The starting design was a nanobody directed at a NUDIX hydrolase from Edaphocola, possibly a single domain of the enzyme.

Target sequence: MSTLFNVRVYGIVINEQQEVLLSEEQYGKHHFVKFPGGGLDYGEGAIECIHREFEEELCLRIKHCTHFYTTDFFQKSMMDDTQIISIYYIVELEEGQEIPAHSDTGILYFHPINESLESKLSLPIDKVVGRMLENKV

Starting nanobody: QVKLQESGGGLVQPGGSLRLSCASSVPVSRFIGTGWYRQAPGKQRELVAGITSKGRAKYADSVKGRFTISRDDAKNTVFLQMNSLTTEDTAVYYCNAYRVRLGGIEDYWGQGTQVTVSS

The two are predicted to dock like this:
């Protein structure tokens, strides 16, 4: 049986209080706290993807983004029979925008970048990213 | 080279309606977002309405419920239906589109169309 890839692109938004934007989402019976983002569409690059996802999901325009991390170990989807590659960008938003309380898929809020961040995040790869952020702050 | 051409501006009485059009020289589906900004004399340019490649719309608080943005991908055109106009809506209206390419964000602007709401 062939195994398909599913490429995901996520944005890490850090405010002046050293808090990171999280999305609390429900998919069927699964509940997740994760970084905002989504799947890469055919015909776009990863940076195009994160700009599109932030506009569509959050109504937020990105000023600048910088690559942070791409998964370097095997990650199987919990939702379907695909292998996931996750790409994370540090995202700087254009000024003068308000973060909505809700996205298309969930509730948005800022969480401190401290020792509790890893446990707050639901997925193993997001926990790795959370730990990376704790070490760089 | 991307070109945006606005049309549909003009003089209208308070309470009236206008429909602005923005024709794009390339498919509007190539843009992450398209929309309308306006600038009144002595004021900064402000977002009026935006619409994404998947058809999600956003509006400034001052126009919610009165203005509707839409797009017609077959005609490569974005529309702004403006109802219940007031003198506060008097401004030059600019079509905007953006996408991301190697080298960053590419913003495109039309030349603007005047909307004047006056008794």
């Amino acid at each position: 049986m062939s195994t398909l890839f599913n490429v995901r692109v996520y944005g890490i938004v850090i405010n002046e209080q050293q808090e990171v934007l999280l999305s609390e989402e429900q998919y069927g019976k699964h509940h997740f706290v994760k970084f905002p983002g989504g799947g890469l569409d055919y015909g776009e690059g990863a940076i195009e993807c994160i700009h599109r996802e932030f506009e569509e999901e959050l109504c937020l325009r990105i000023k600048h983004c910088t690559h942070f991390y791409t998964t370097d170990f095997f990650q199987k989807s919990m939702m379907d029979d695909t292998q996931i590659i996750s790409i994370y960008y540090i995202v700087e938003l254009e000024e003068g925008q308000e973060i909505p309380a809700h996205s298309d898929t969930g509730i948005l809020y800022f969480h401190p970048i401290n020792e509790s961040l890893e446990s707050k995040l639901s997925l193993p790869i997001d926990k790795v990213v959370g730990r990376m952020l704790e070490n760089k702050v | 080279q991307v070109k945006l051409q606005e049309s549909g501006g003009g003089l209208v009485q308070p309470g009236g309606s206008l429909r602005l059009s923005c024709a794009s020289s390339v498919p509007v589906s190539r843009f992450i977002g398209t929309g309308w900004y306006r600038q009144a004399p002595g004021k900064q340019r402000e977002l009026v309405a935006g619409i994404t490649s998947k058809g999600r719309a956003k509006y400034a608080d001052s126009v919610k419920g009165r203005f509707t943005i839409s797009r017609d991908d077959a005609k490569n055109t974005v529309f702004l239906q403006m109802n219940s106009l007031t003198t506060e809506d008097t401004a030059v209206y600019y079509c905007n589109a953006y996408r991301v390419r190697l080298g960053g964000i590419e913003d495109y602007w039309g030349q603007g169309t005047q909307v004047t709401v006056s008794s």

Residues were numbered sequentially along each chain, with no antibody numbering scheme. All structures and outcomes were computed, and none was checked by experiment.

The nanobody sat against a largely acidic helix and its neighboring loops. From CDR1, I32 packed on target H51 and E55. In CDR2, T52 touched target E55 and E56, while K54, R56 and K58 formed salt bridges with target E56, D104 and E55, respectively. In CDR3, Y98 hydrogen-bonded to target E55, V100 and I105 rested on target H51, and D107 paired with target R61.

## Mutant 1: G104I

G104I in CDR3 was predicted to be beneficial and became the working design. Neither glycine nor isoleucine made steady target contact, but binder N96 gained a hydrogen bond to target R61, and binder V100 reached target I47. The branched side chain may have helped indirectly by restricting the loop.

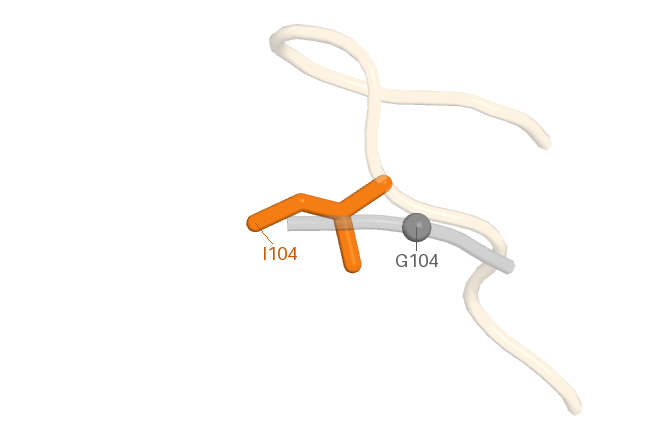
G104I, with no target residue close enough to draw; close-ups show old side chains in gray, new ones in orange and target residues in blue. Each close-up shows one of several predicted models, with close polar atoms joined by dashes; the text counts only contacts that most of the models share.

## Mutant 2: G103L

One position earlier, G103L was predicted to be strongly deleterious. The glycine had only grazed target I47, yet leucine left no reliable pose. The loop may need glycine's flexibility or small size here.

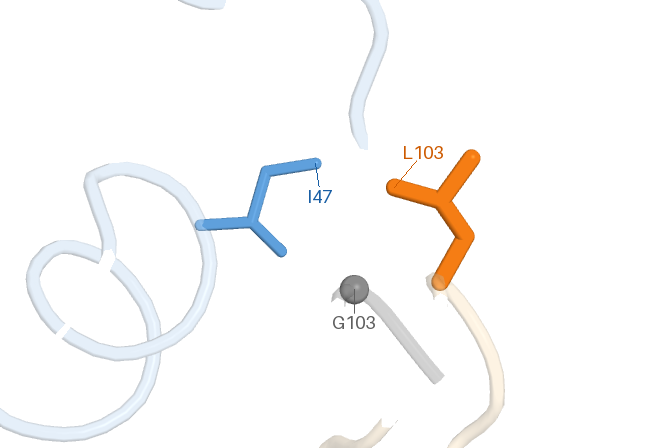
G103L beside target I47.

## Mutant 3: K54L and Y98R

The pair K54L and Y98R was predicted to be deleterious. Leucine still packed on target E56 but could not keep the salt bridge. Arginine lost tyrosine's hydrogen bond to target E55 and, although it reached target I62 and E94, placed a positive charge near target R61. Binder K58 also lost its salt bridge. Either mutation could have been responsible.

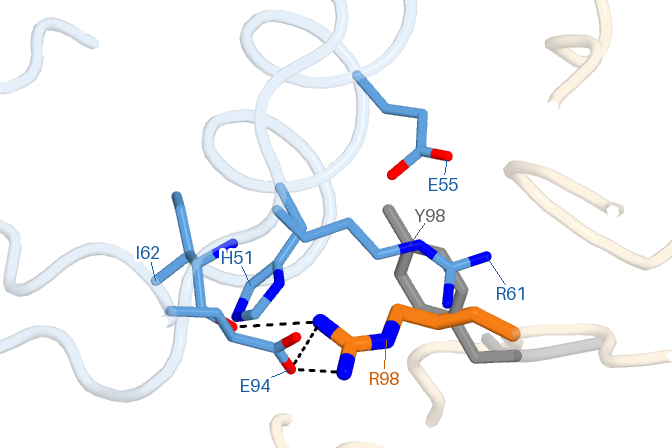
Y98R among target H51, E55, R61, I62 and E94.

## Mutant 4: S53T

S53T in CDR2 was predicted to be neutral and was not kept. Threonine hydrogen-bonded to target E56, which serine had only brushed, but the bond brought no evident advantage.

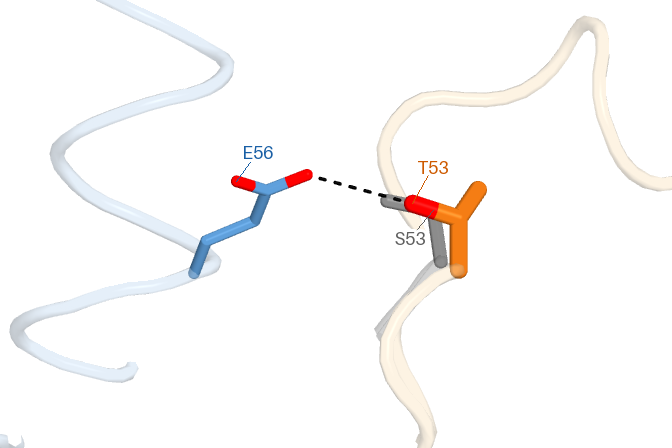
S53T beside target E56.

## Mutant 5: I105E

A strongly deleterious effect was predicted for I105E in CDR3. Isoleucine had packed on target H51, and glutamate gave no dependable pose. Replacing a nonpolar contact with a carboxylate near an acidic helix was plausibly costly.

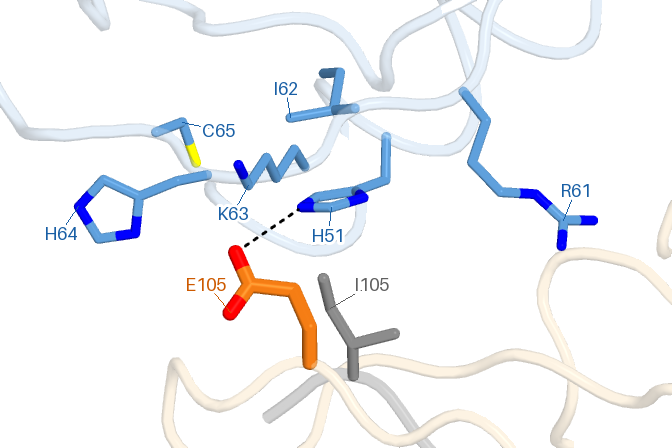
I105E with target H51 and R61 through C65.

## Mutant 6: T52K and D107Y

Together, T52K and D107Y were predicted to be deleterious. The nanobody adopted a different pose, giving up T52's packing on target E55 and D107's salt bridge to target R61. The lysine instead paired with target E134, and the tyrosine met target K136. The original site may have accommodated one or both poorly.

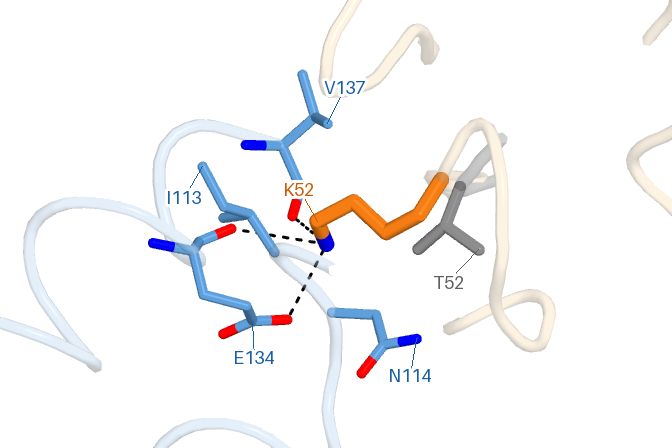
T52K with target I113, N114, E134 and V137.

## Mutant 7: I32F and K54E

Combining I32F with K54E was predicted to be strongly deleterious, and no credible pose emerged. Isoleucine had fitted against target H51, R52 and E55, where phenylalanine might be too bulky. Glutamate replaced the lysine paired with target E56, potentially turning attraction into repulsion.

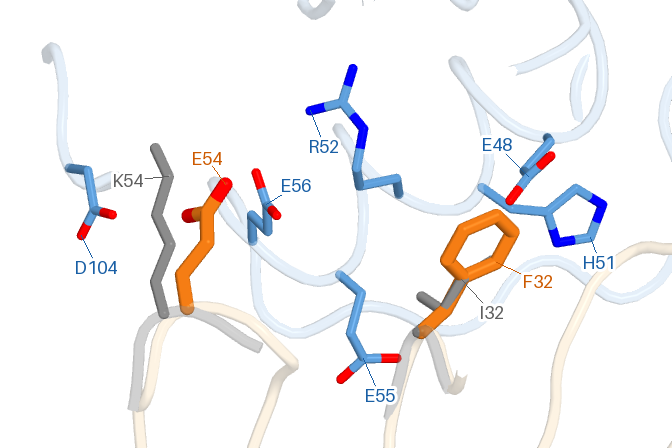
I32F and K54E with target E48, H51, R52, E55, E56 and D104.

## Mutant 8: S53R and E106L

S53R with E106L was predicted to be neutral, so the working design stayed unchanged. Serine's light contact with target E56 gave way to an arginine near the like-charged target R52. Binder position 106 made no steady contact as either residue.

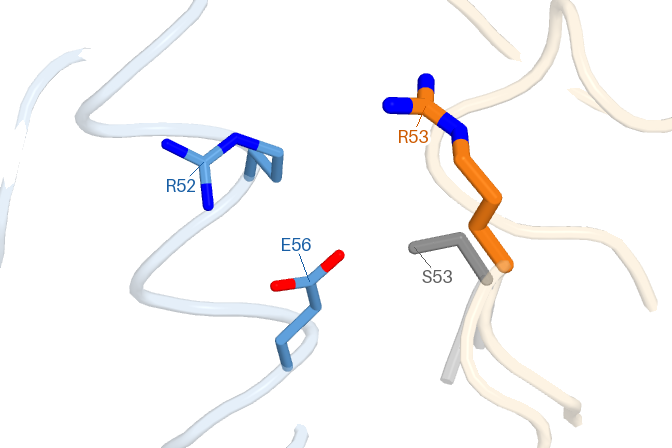
S53R near target R52 and E56.

## Mutant 9: K58V and Y98E

K58V plus Y98E was predicted to be highly deleterious, with no reliable pose. Valine could not reproduce lysine's salt bridge to target E55 or its hydrogen bond to the target C59 backbone. Glutamate replaced a tyrosine that had bonded to the same E55, so both mutations probably disfavored that acidic residue.

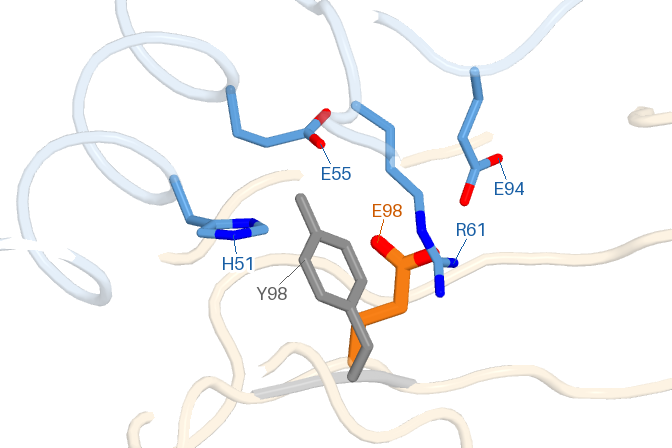
Y98E with target H51, E55, R61 and E94.

## Mutant 10: S53N and Y98P

The prediction for S53N with Y98P was strongly deleterious. The complex could not be modelled with confidence. Serine had contributed little contact, whereas tyrosine had packed on target E55 and R61. Proline, which also constrains the backbone, was the likelier cause, though this was not isolated.

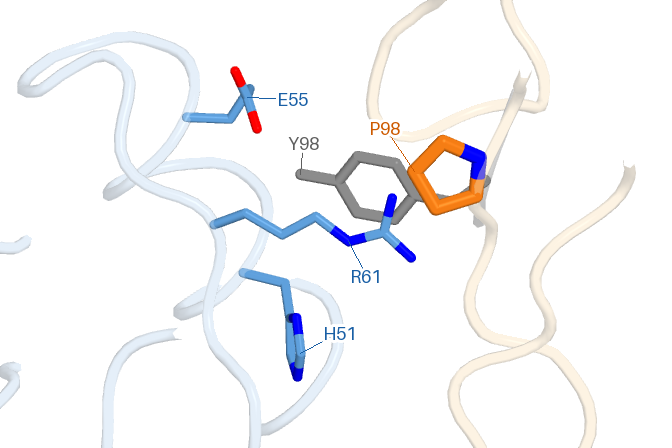
Y98P with target H51, E55 and R61.

## Mutant 11: N96I

On its own, N96I in CDR3 was predicted to be strongly deleterious. Isoleucine's side chain could not make asparagine's hydrogen bond to target R61, and no convincing pose remained. This suggested a need for a polar partner there.

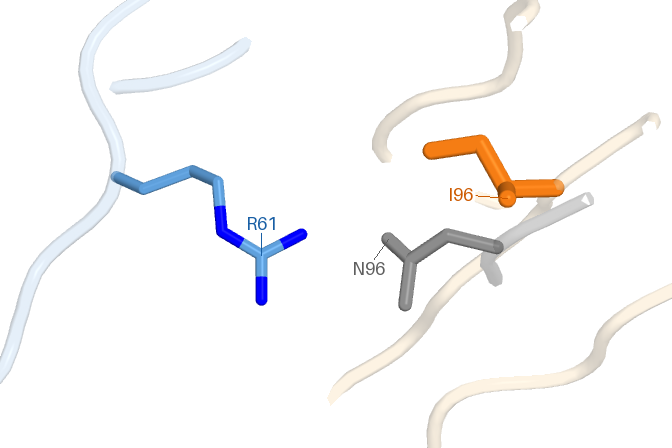
N96I beside target R61.

## Mutant 12: D107P

D107P was also predicted to be strongly deleterious. It removed the salt bridge to target R61 and left the pose uncertain. The lost charge, proline's rigid backbone or both could explain this.

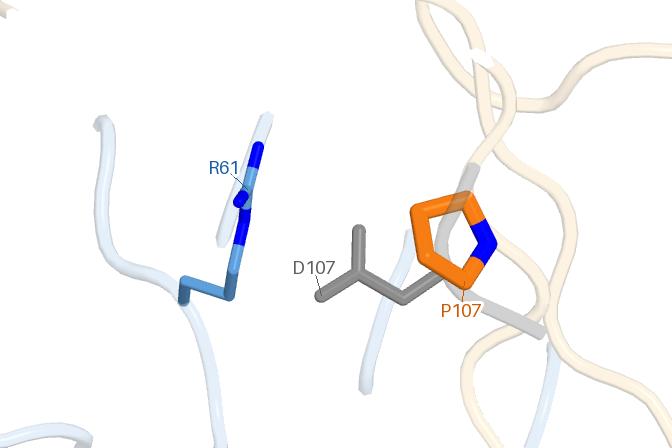
D107P beside target R61.

## Mutant 13: V28I and T52S

V28I and T52S together were predicted to be beneficial, and both entered the working design. Binder position 28 in CDR1 stayed out of steady contact, and serine packed on target E55 as threonine had. Binder K58 gained a hydrogen bond to target Q97, while binder R56 lost packing on target D104. CDR2 may have settled differently, but neither mutation could be credited alone.

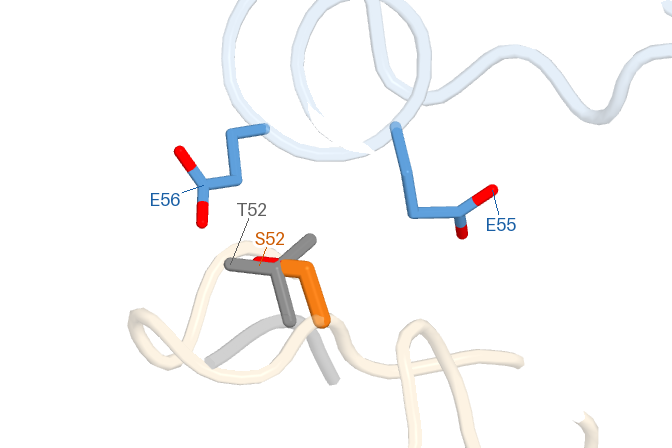
T52S beside target E55 and E56.

## Mutant 14: Y98D and V100M

Pairing Y98D with V100M was predicted to be strongly deleterious and yielded no trustworthy pose. Aspartate replaced tyrosine's ring and hydroxyl with a negative charge near target E55. The longer methionine may also have fitted poorly where valine had packed on target I47, E48 and H51.

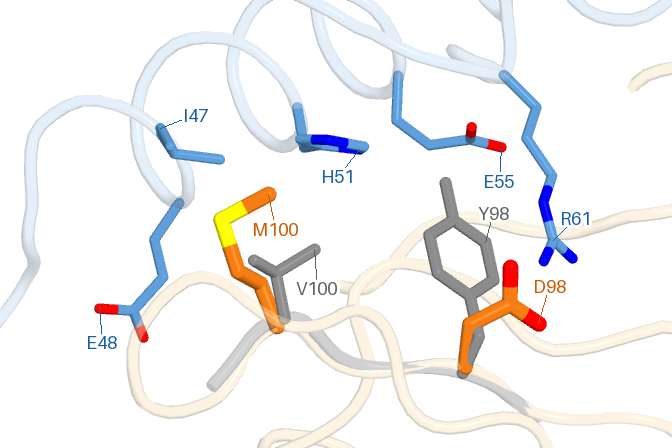
V100M and Y98D with target I47, E48, H51, E55 and R61.

## Mutant 15: S52F

For S52F, the predicted effect was strongly deleterious. Serine had sat against target E55, and phenylalanine gave no reliable pose, suggesting too little room for a ring.

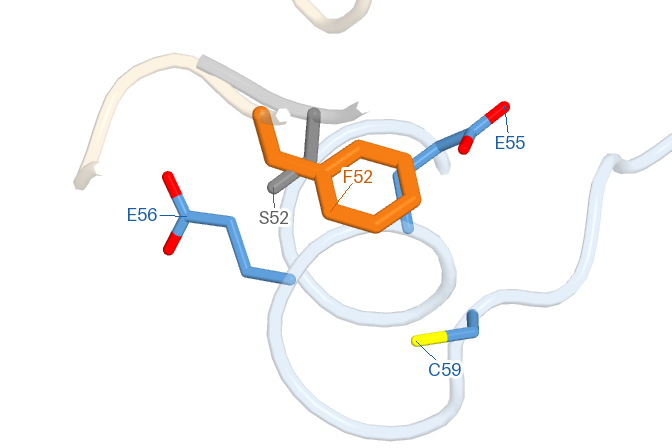
S52F with target E55, E56 and C59.

## Mutant 16: S52D and G103L

S52D with G103L was predicted to be highly deleterious, again without a dependable pose. Aspartate in place of serine might repel target E55. However, G103L, near target I47, had been as damaging alone, so little could be concluded about the aspartate.

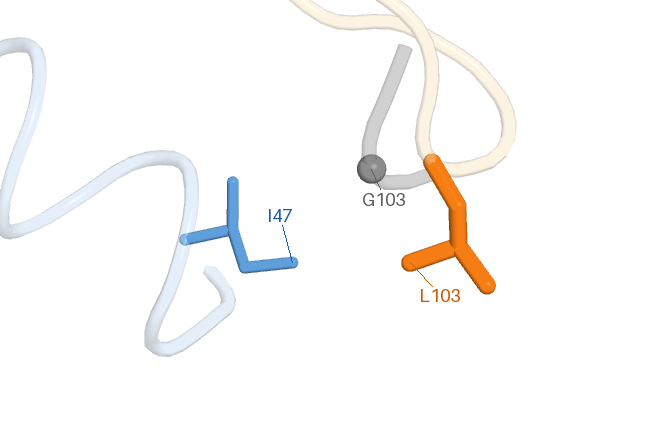
G103L beside target I47.

## Mutant 17: T34M and R99T

T34M in CDR1 with R99T in CDR3 was predicted to be beneficial, and both were carried forward. Neither position made steady target contact before or after. Binder R56 gained packing on target L58, while binder S53 lost a hydrogen bond to target E56. These shifts did not clearly explain the gain.

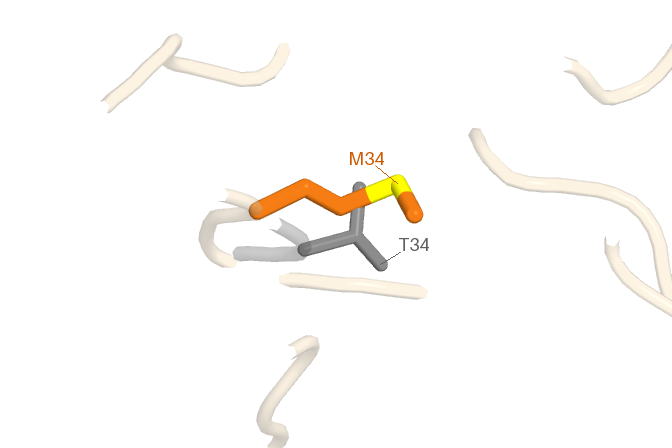
T34M, with no target residue close enough to draw.

## Mutant 18: S53N and V100G

S53N combined with V100G was predicted to be strongly deleterious. Asparagine packed on and hydrogen-bonded to target E56, which serine had scarcely touched. Glycine, however, lost valine's packing on target H51 and only grazed target E48, and binder R56 left target L58. Lost packing was a plausible cause, although S53N was never tried alone.

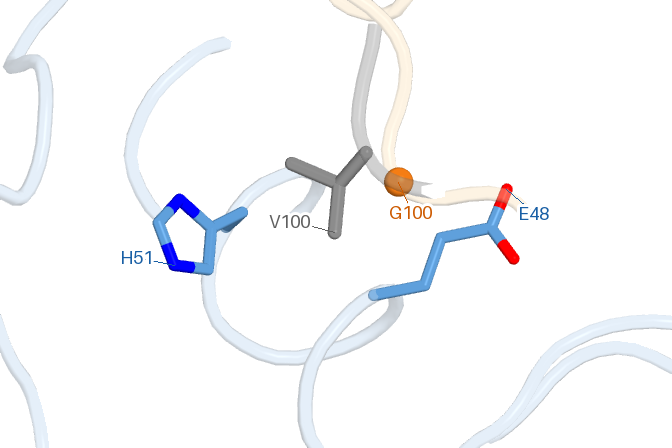
V100G beside target E48 and H51.

## The final design and the target's preferences

The best design was mutant 17, carrying V28I, T34M, T52S, R99T and G104I. It was predicted to be far better than the start, with moderate confidence in its interface.

Final nanobody: QVKLQESGGGLVQPGGSLRLSCASSVPISRFIGMGWYRQAPGKQRELVAGISSKGRAKYADSVKGRFTISRDDAKNTVFLQMNSLTTEDTAVYYCNAYTVRLGIIEDYWGQGTQVTVSS

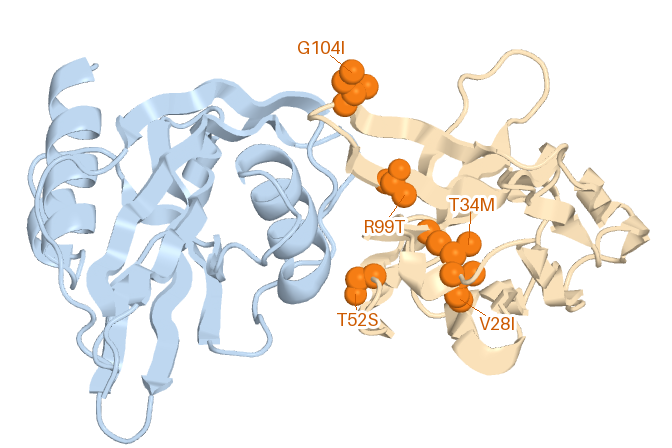
The final complex, with the target in pale blue, the binder in pale orange and side chains that differ from the start as orange spheres.

Four of the five retained mutations lay outside steady target contact, so the predictions favored preserving the contacting residues while adjusting their surroundings.

Around target H51, they favored aliphatic packing from binder I32, V100 and I105. Target E55 was served by binder Y98 and a small hydroxyl-bearing residue at binder position 52, and target R61 by binder N96 and the acidic D107. Basic binder residues lined the remaining surface: K54 packed on target E56, R56 paired with target D104, K58 bonded to target C59 and Q97, and framework K64 paired with target E98.

The predictions disfavored a bulky residue at binder position 52, leucine at 103, glutamate at 105, isoleucine at 96 and proline at 107. Less certainly, because those mutations came in pairs, they also argued against replacing binder Y98 or V100, or placing acidic side chains against the acidic helix.